Designing a small helical binder for methylmalonyl-CoA/ethylmalonyl-CoA epimerase

How can a small helical protein grip a surface that is partly oily and partly charged? At this site on bacterial methylmalonyl-CoA/ethylmalonyl-CoA epimerase, aromatic side chains on strands lie among loops rich in charges and exposed backbone. Covering nonpolar surface is generally favorable, but a polar group stripped of water needs a new partner. All structures and binding changes described here are a computational model's predictions, not experimental observations.

The target sequence is: MIKGIGHIGIFVSDIAAAVESLCKTFDLEMPAIKDVPERSMKVAVIPWGGAALELVEDYSKDGSVAHMVKERGSFIHHFCLVSDNIEADIAKLHDKGAQMATPEPVVGLRGKRIAFIKSGILDDVPIELSEP

The starting minibinder, 87 residues long, is: MSPDELAKFVAENTDNLTEEQFKEFKKFAKEFPNPLYNFAEFNPDVQHNFAALSPEVSKAVATGKPKKFAKAVVKALRERREEKAAQ

Co-folded model of the target and the binder:
Amino acid sequence: MIKGIGHIGIFVSDIAAAVESLCKTFDLEMPAIKDVPERSMKVAVIPWGGAALELVEDYSKDGSVAHMVKERGSFIHHFCLVSDNIEADIAKLHDKGAQMATPEPVVGLRGKRIAFIKSGILDDVPIELSEP
Amino acid sequence: MSPDELAKFVAENTDNLTEEQFKEFKKFAKEFPNPLYNFAEFNPDVQHNFAALSPEVSKAVATGKPKKFAKAVVKALRERREEKAAQ
């Protein structure tokens, strides 16, 4: 069952600066910034009202995500829905005519099982399913 | 051509790569597996096109490991090109 919105994924050029700016402006508790060197990315999760902001910095050399942020500035990339049974929820989506990006869930940036949905539900807005 | 433009082009043209385009992608994938994986993950239609190349690519992408993914994609593209050349 889809339990609700888990997070909004935001790409940023400087995650330390972004975290400081958001947390200072809105009086939020400073999160840890996690380095994921296997992906050349940093991630921070700011809990907010039962959901979260997930900030992602791509520091890979010549990285396409880093390039997008350089051109656009920070931007909202996707939203994530939390599933308590990701296989069952994927099966329901298939019955509705949706397609997943991959045949099976994948290990996401934070080590959780996730699955993105192919475009078409909400034009090209990326939608992620994640285990809790 | 930027890395994301090359990856998107290859994902959209998996059966129609020239030898030069395949060699360019192979070089990119060997040198930059992390950017390739990240681009695919955050562009679900691109990820889908790569994963659909073979069961081996689908398994590799599920690991979350960019080098495994990149190697599997290059192998699958080479095999498709060899099959097409034999027709």
């Amino acid at each position: 069952m889809i339990k609700g919105i888990g997070h909004i994924g935001i790409f940023v050029s400087d995650i330390a600066a972004a975290v400081e700016s958001l947390c200072k402006t809105f009086d939020l508790e400073m999160p840890a910034i996690k380095d994921v060197p296997e992906r050349s990315m940093k991630v921070a999760v700011i809990p907010w009202g039962g959901a979260a902001l997930e900030l992602v910095e791509d520091y890979s050399k010549d990285g396409s995500v880093a390039h997008m942020v350089k051109e656009r500035g920070s931007f909202i990339h996707h939203f994530c829905l939390v599933s308590d049974n990701i296989e069952a929820d994927i099966a329901k989506l298939h019955d509705k005519g949706a397609q997943m990006a991959t045949p099976e869930p994948v290990v996401g940036l934070r080590g959780k099982r996730i699955a993105f949905i192919k475009s078409g539900i909400l034009d090209d807005v990326p939608i992620e399913l994640s285990e809790p | 051509m930027s890395p994301d433009e090359l990856a998107k082009f290859v994902a959209e043209n998996t059966d129609n790569l020239t030898e030069e385009q395949f060699k360019e992608f192979k070089k990119f994938a060997k040198e930059f597996p992390n950017p390739l994986y990240n681009f695919a993950e955050f562009n679900p239609d691109v990820q889908h096109n790569f994963a659909a190349l073979s069961p081996e690519v689908s398994k590799a992408v599920a690991t979350g490991k960019p080098k495994k993914f990149a190697k599997a994609v290059v192998k699958a593209l080479r095999e498709r090109r060899e099959e097409k050349a034999a027709q």

In the starting model, binder F42 sits against target F11, M41, H77 and F116, while binder N38 and E41 make polar contacts with target R39. Helix 4 of the binder lies along target M100 to T102 and K118 to S119. Each step mutates the binder and compares the result with the reference, the best design so far, which is initially the starting design.

Step 1 makes P35Y/Q47L, and the variant is predicted to bind worse. In helix 3, the tyrosine trades proline's contact with target S60 for D62 and S64, keeping G63. In helix 4, leucine touches target A101 and T102 just as glutamine did. Binder H48 loses a hydrogen bond to the backbone of target A101, so the substitutions may disturb their neighbors. Neither is kept.

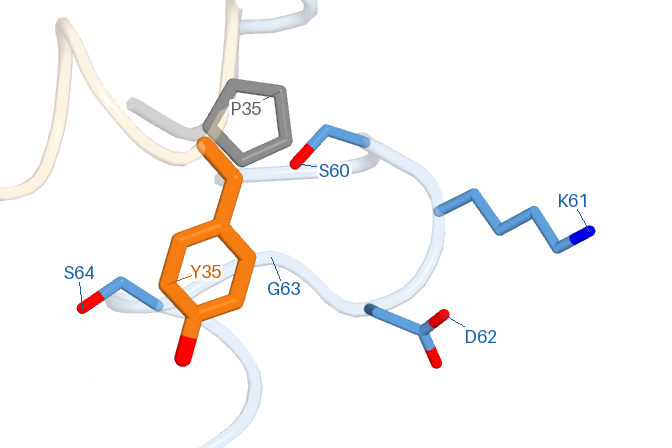
P35Y beside target S60 to S64, with the old side chain gray, the new one orange and target residues blue. Dashes in these pictures mark polar contacts in a single prediction; the text follows the consensus of the predictions, so the two can differ.

Step 2, A7L/P35G, is predicted to bind better. Position 7 in helix 1 has no steady target contact before or after. G35 gives up proline's contacts with target S60 and G63 but hydrogen-bonds through its backbone to target D62, which binder F28 and F32 now also touch. Removing the ring may let this loop settle closer, although a contribution from L7 cannot be excluded. This design becomes the reference.

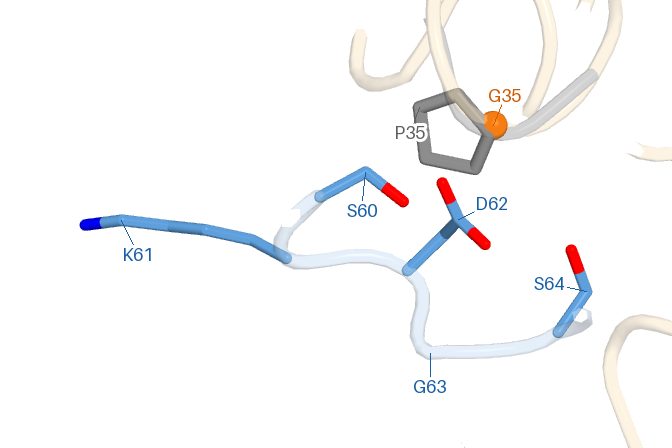
P35G beside target S60 to S64.

With P44K/Q47Y in step 3, the design is predicted to bind far worse, and the model cannot place it reliably. Both positions are in helix 4, where P44 rested against target F116 and P126, and Q47 against A101 and T102. A flexible, charged lysine plausibly suits proline's nonpolar spot poorly, but there are no dependable new contacts to confirm this.

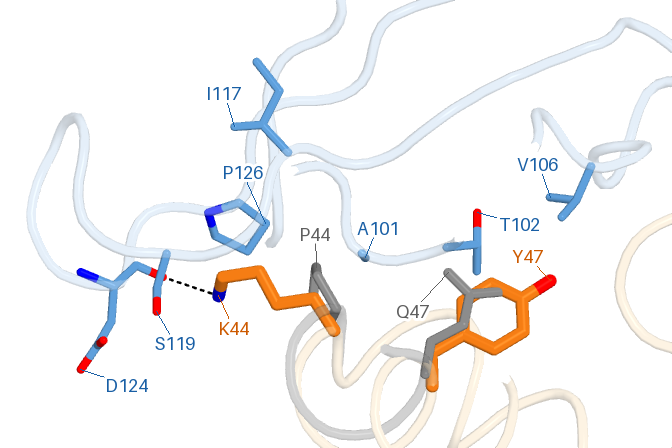
P44K/Q47Y with target A101, T102, I117, S119 and P126.

Step 4 introduces L36I/N38L in helix 3 and is predicted to bind far worse, with no trustworthy bound arrangement. Binder L36 only grazed target D62, whereas N38 hydrogen-bonded to target R39 and D58 and touched M41. Leucine is close to asparagine in size but cannot form those side-chain bonds, making it the likelier culprit.

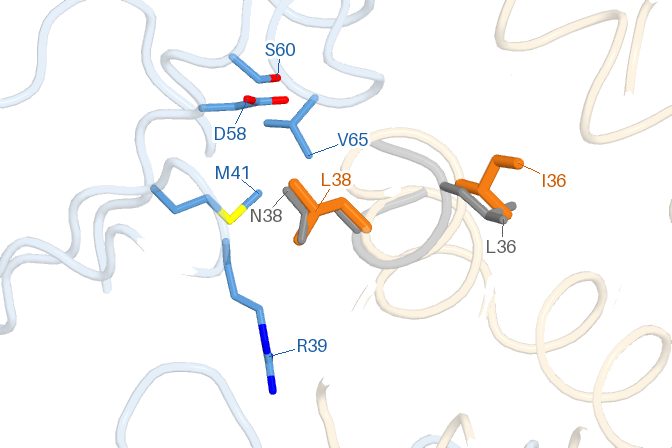
L36I/N38L near target R39, M41 and D58.

P3H/Y37D, in step 5, is predicted to bind far worse. H3 in helix 1 gains a hydrogen bond to target D62, and D37 in helix 3 replaces tyrosine's contact with target R39 by a salt bridge. However, binder N34 loses its hold on target E38 and R39. Exposed polar pairs compete with water and may not repay the contacts given up.

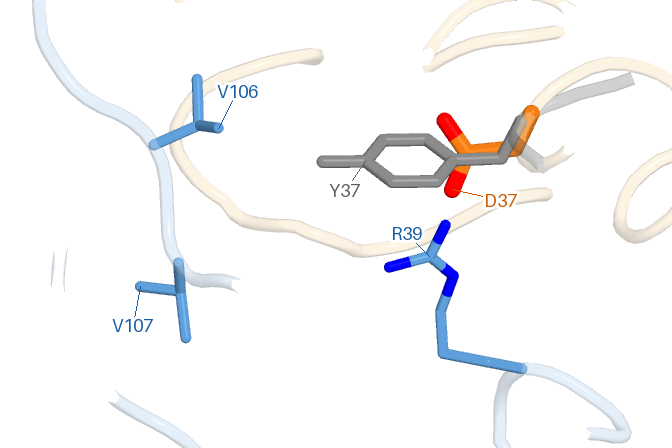
Y37D with target R39, V106 and V107.

Step 6 tries E41K/V61A, which is predicted to bind far worse. In helix 3, E41 formed a salt bridge with target R39 and touched F116; lysine touches target V106 instead and brings a positive charge close to the arginine. In helix 5, alanine scarcely reaches target T102, which valine covered. Repulsion and lost packing could both contribute.

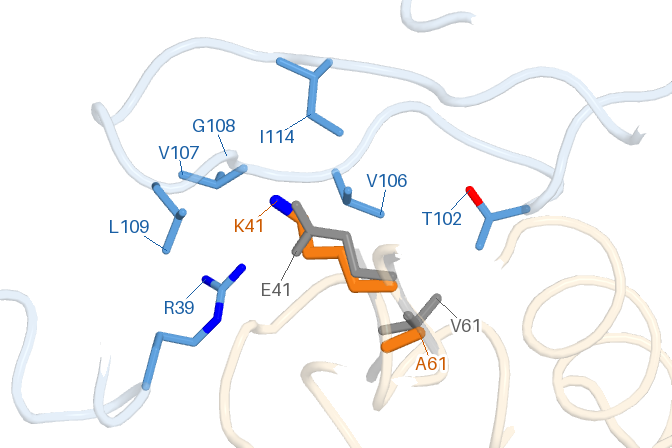
E41K/V61A with target R39, T102 and V106.

The D45E/A62F variant of step 7 is predicted to bind far worse. In helix 4, the longer E45 gains a salt bridge with target K118 and still bonds to S119, though no longer to its backbone. In helix 5, F62 spreads over target E104 to V106, but alanine's backbone hydrogen bond with target V107 disappears. Added reach seems a poor exchange for these backbone bonds.

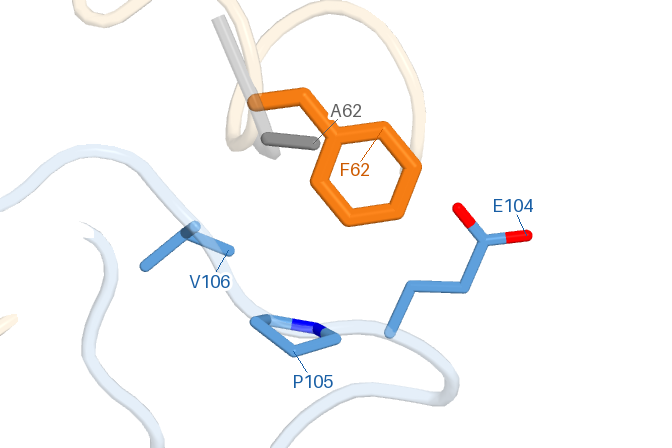
A62F beside target E104, P105 and V106.

In step 8, F42H/P66Y is predicted to bind far worse. H42 in helix 3 retains phenylalanine's contacts with target F11, M41 and H77 but loses F116, and a smaller, polar ring probably suits this largely nonpolar cluster less well. Meanwhile, tyrosine in helix 6 touches target E38, whereas proline touched R39, so the cause may be shared.

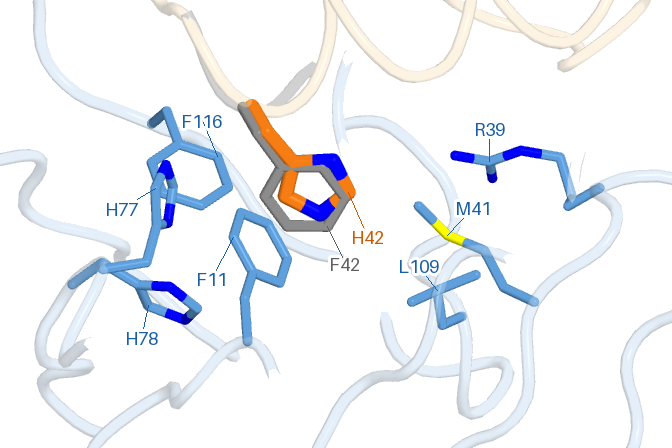
F42H among target F11, M41, H77 and F116.

Step 9 brings in N38Y/A62V, and the result is predicted to bind far worse, with no reliable position on the target. Tyrosine replaces the compact amide that linked target R39 and D58, and branched valine replaces the alanine whose backbone paired with target V107. Either could crowd a close approach.

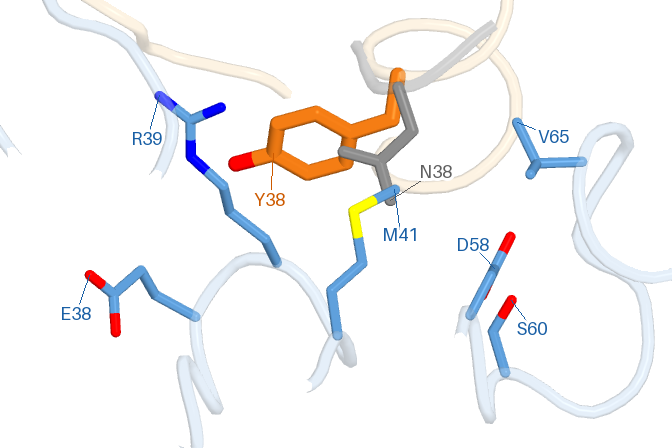
N38Y near target R39, M41 and D58.

For step 10, the mutations are D4W/K26E, and the design is predicted to bind better. In helix 1, D4 touched only target S64; tryptophan keeps that contact, lies against target H67 and hydrogen-bonds to it. Binder N34 also gains a bond to the backbone of target P37. Position 26 in helix 2 has no steady target contact either way, so W4, offering both a broad ring and a hydrogen-bond donor, is the likelier cause, though it is not tested alone. Both mutations join L7 and G35 in the new reference.

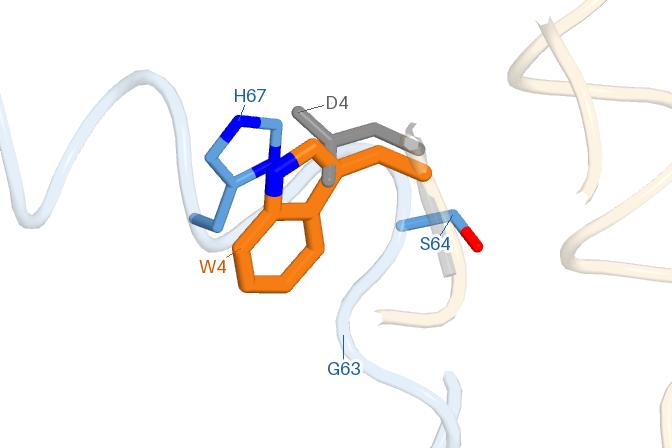
D4W with target G63, S64 and H67.

Step 11 combines D45E/G64V and is predicted to bind far worse. E45 touches target K118 and bonds to S119 but again loses aspartate's bond to the S119 backbone. At binder loop position 64, valine only brushes target R39 and V107, as glycine did. The lost bond recurs from step 7, although valine could also strain a loop shaped around glycine.

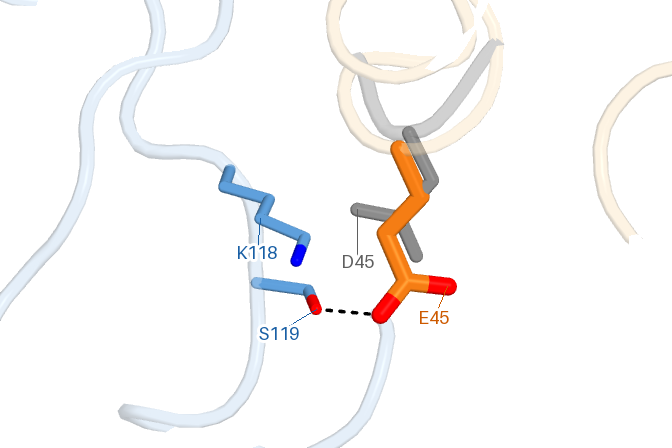
D45E beside target K118 and S119.

F28M/S58Y follows in step 12 and is predicted to bind far worse. In helix 2, methionine all but loses phenylalanine's contact with target D62. In helix 5, tyrosine keeps serine's contact with target P103, adds T102 and hydrogen-bonds to E104, but binder V61 comes away from target T102. The larger side chain may displace an existing contact as it makes its own.

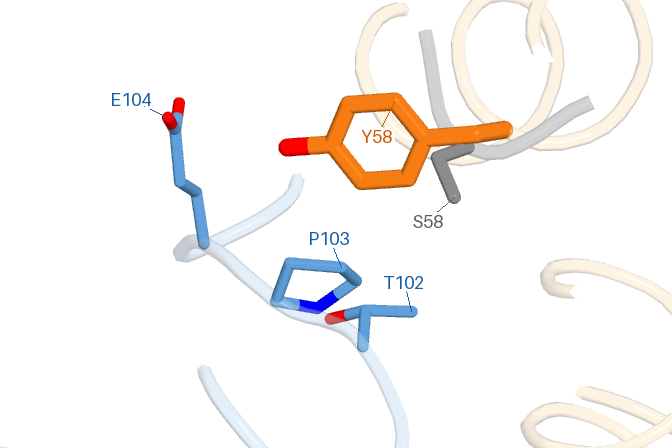
S58Y with target T102, P103 and E104.

Step 13, F28W/Y37Q, is predicted to bind far worse. W28 still touches target D62 and Q37 still touches target R39, so the direct contacts explain little. Binder N38 loses its bond to target D58, and binder E41 leaves target F116, suggesting a shift in helix 3.

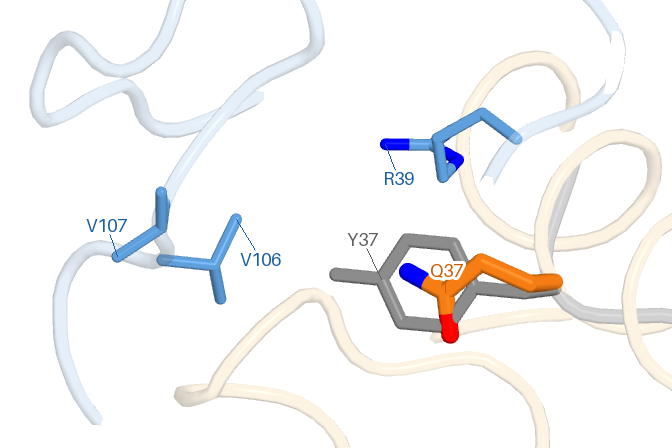
Y37Q with target R39, V106 and V107.

When step 14 makes L7V/Q47R, the variant is predicted to bind far worse. Like the residues they replace, V7 grazes target S64 and R47 lies against target A101 and T102. Binder W4 loses its packing against target H67 and touches M68 instead. Helix 1 may have moved, but the contacts do not establish why.

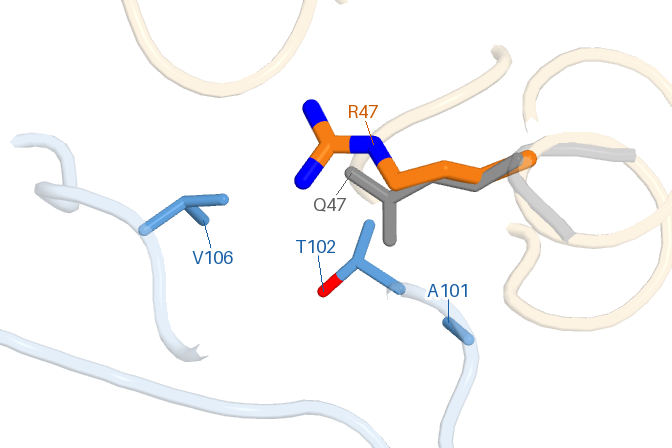
Q47R near target A101, T102 and V106.

Step 15 uses F32I/Y37A and is predicted to bind far worse. In a binder loop, isoleucine hardly reaches target K61 and D62, which phenylalanine covered, and A37 nearly loses contact with target R39. Flat rings can lie along the stems of charged side chains, and removing both probably leaves the interface thinner.

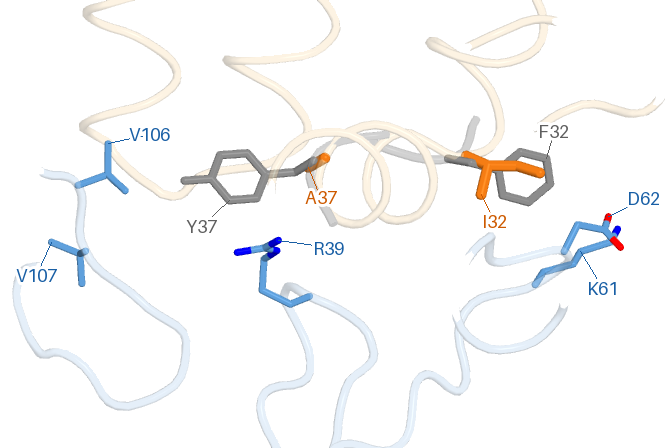
F32I/Y37A with target R39, K61 and D62.

The N38F/Q47E pair in step 16 is predicted to bind far worse, and its placement is unreliable. Phenylalanine cannot reproduce asparagine's side-chain bonds to target R39 and D58, while glutamate adds a charge where Q47 met target A101 and T102. Leucine, tyrosine and phenylalanine at binder position 38 all share this outcome, which implicates the loss of asparagine, although each comes with another mutation.

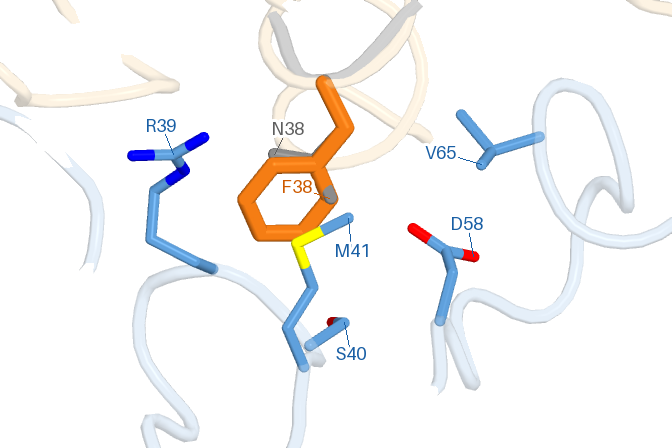
N38F laid onto the earlier design's pose, near target R39, M41 and D58.

Step 17 makes F39I/E41L in helix 3 and is predicted to bind far worse. Isoleucine preserves phenylalanine's contact with target S64. L41 forfeits the salt bridge with target R39 and only skims F116, and binder N38 also loses a bond to that arginine. Together with step 6, this suggests that the negative charge at binder position 41 matters.

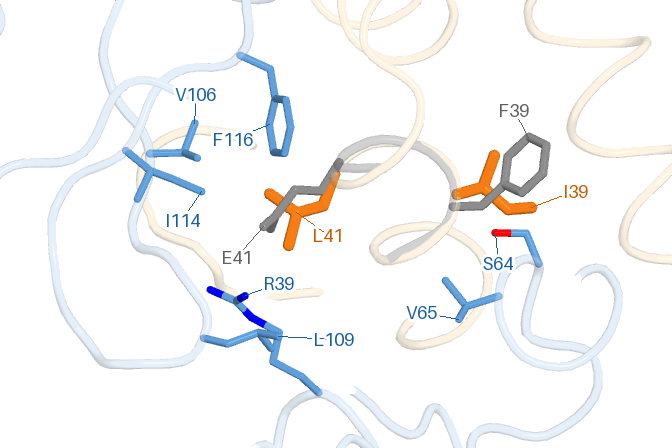
F39I/E41L with target R39, S64 and F116.

The best design overall is the reference from step 10, carrying D4W/A7L/K26E/P35G. It is predicted to bind far better than the starting design, and its interface is modelled with confidence.

Its sequence is: MSPWELLKFVAENTDNLTEEQFKEFEKFAKEFPNGLYNFAEFNPDVQHNFAALSPEVSKAVATGKPKKFAKAVVKALRERREEKAAQ

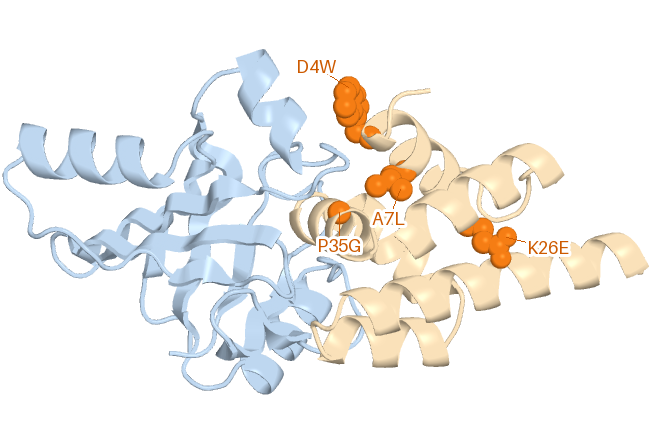
The whole final complex, with the target pale blue, the binder pale orange and side chains that differ from the start as orange spheres.

Because the mutations come in pairs, preferences at single positions remain inferences. The predictions favor an interface centered on binder helix 3: a small amide at 38 linking target R39 and D58, an acid at 41 and an aromatic ring at 37 against target R39, and phenylalanine at 42 among target F11, M41, H77 and F116. Around this center, they favor keeping binder P44 against target F116 and P126, the short acid D45 at target S119, Q47 and H48 along target A101, V61 at target T102, and a small residue at 62 pairing with the backbone of target V107.

At the edge, they favor tryptophan at binder position 4 against target H67, and phenylalanines at 28 and 32 beside target D62. Glycine at 35 may help by leaving room, since its own hydrogen bond is absent from the final model. The predictions disfavor positive charge next to target R39, nonpolar or bulky replacements for binder N38, and larger side chains that gain contacts at the expense of existing backbone hydrogen bonds.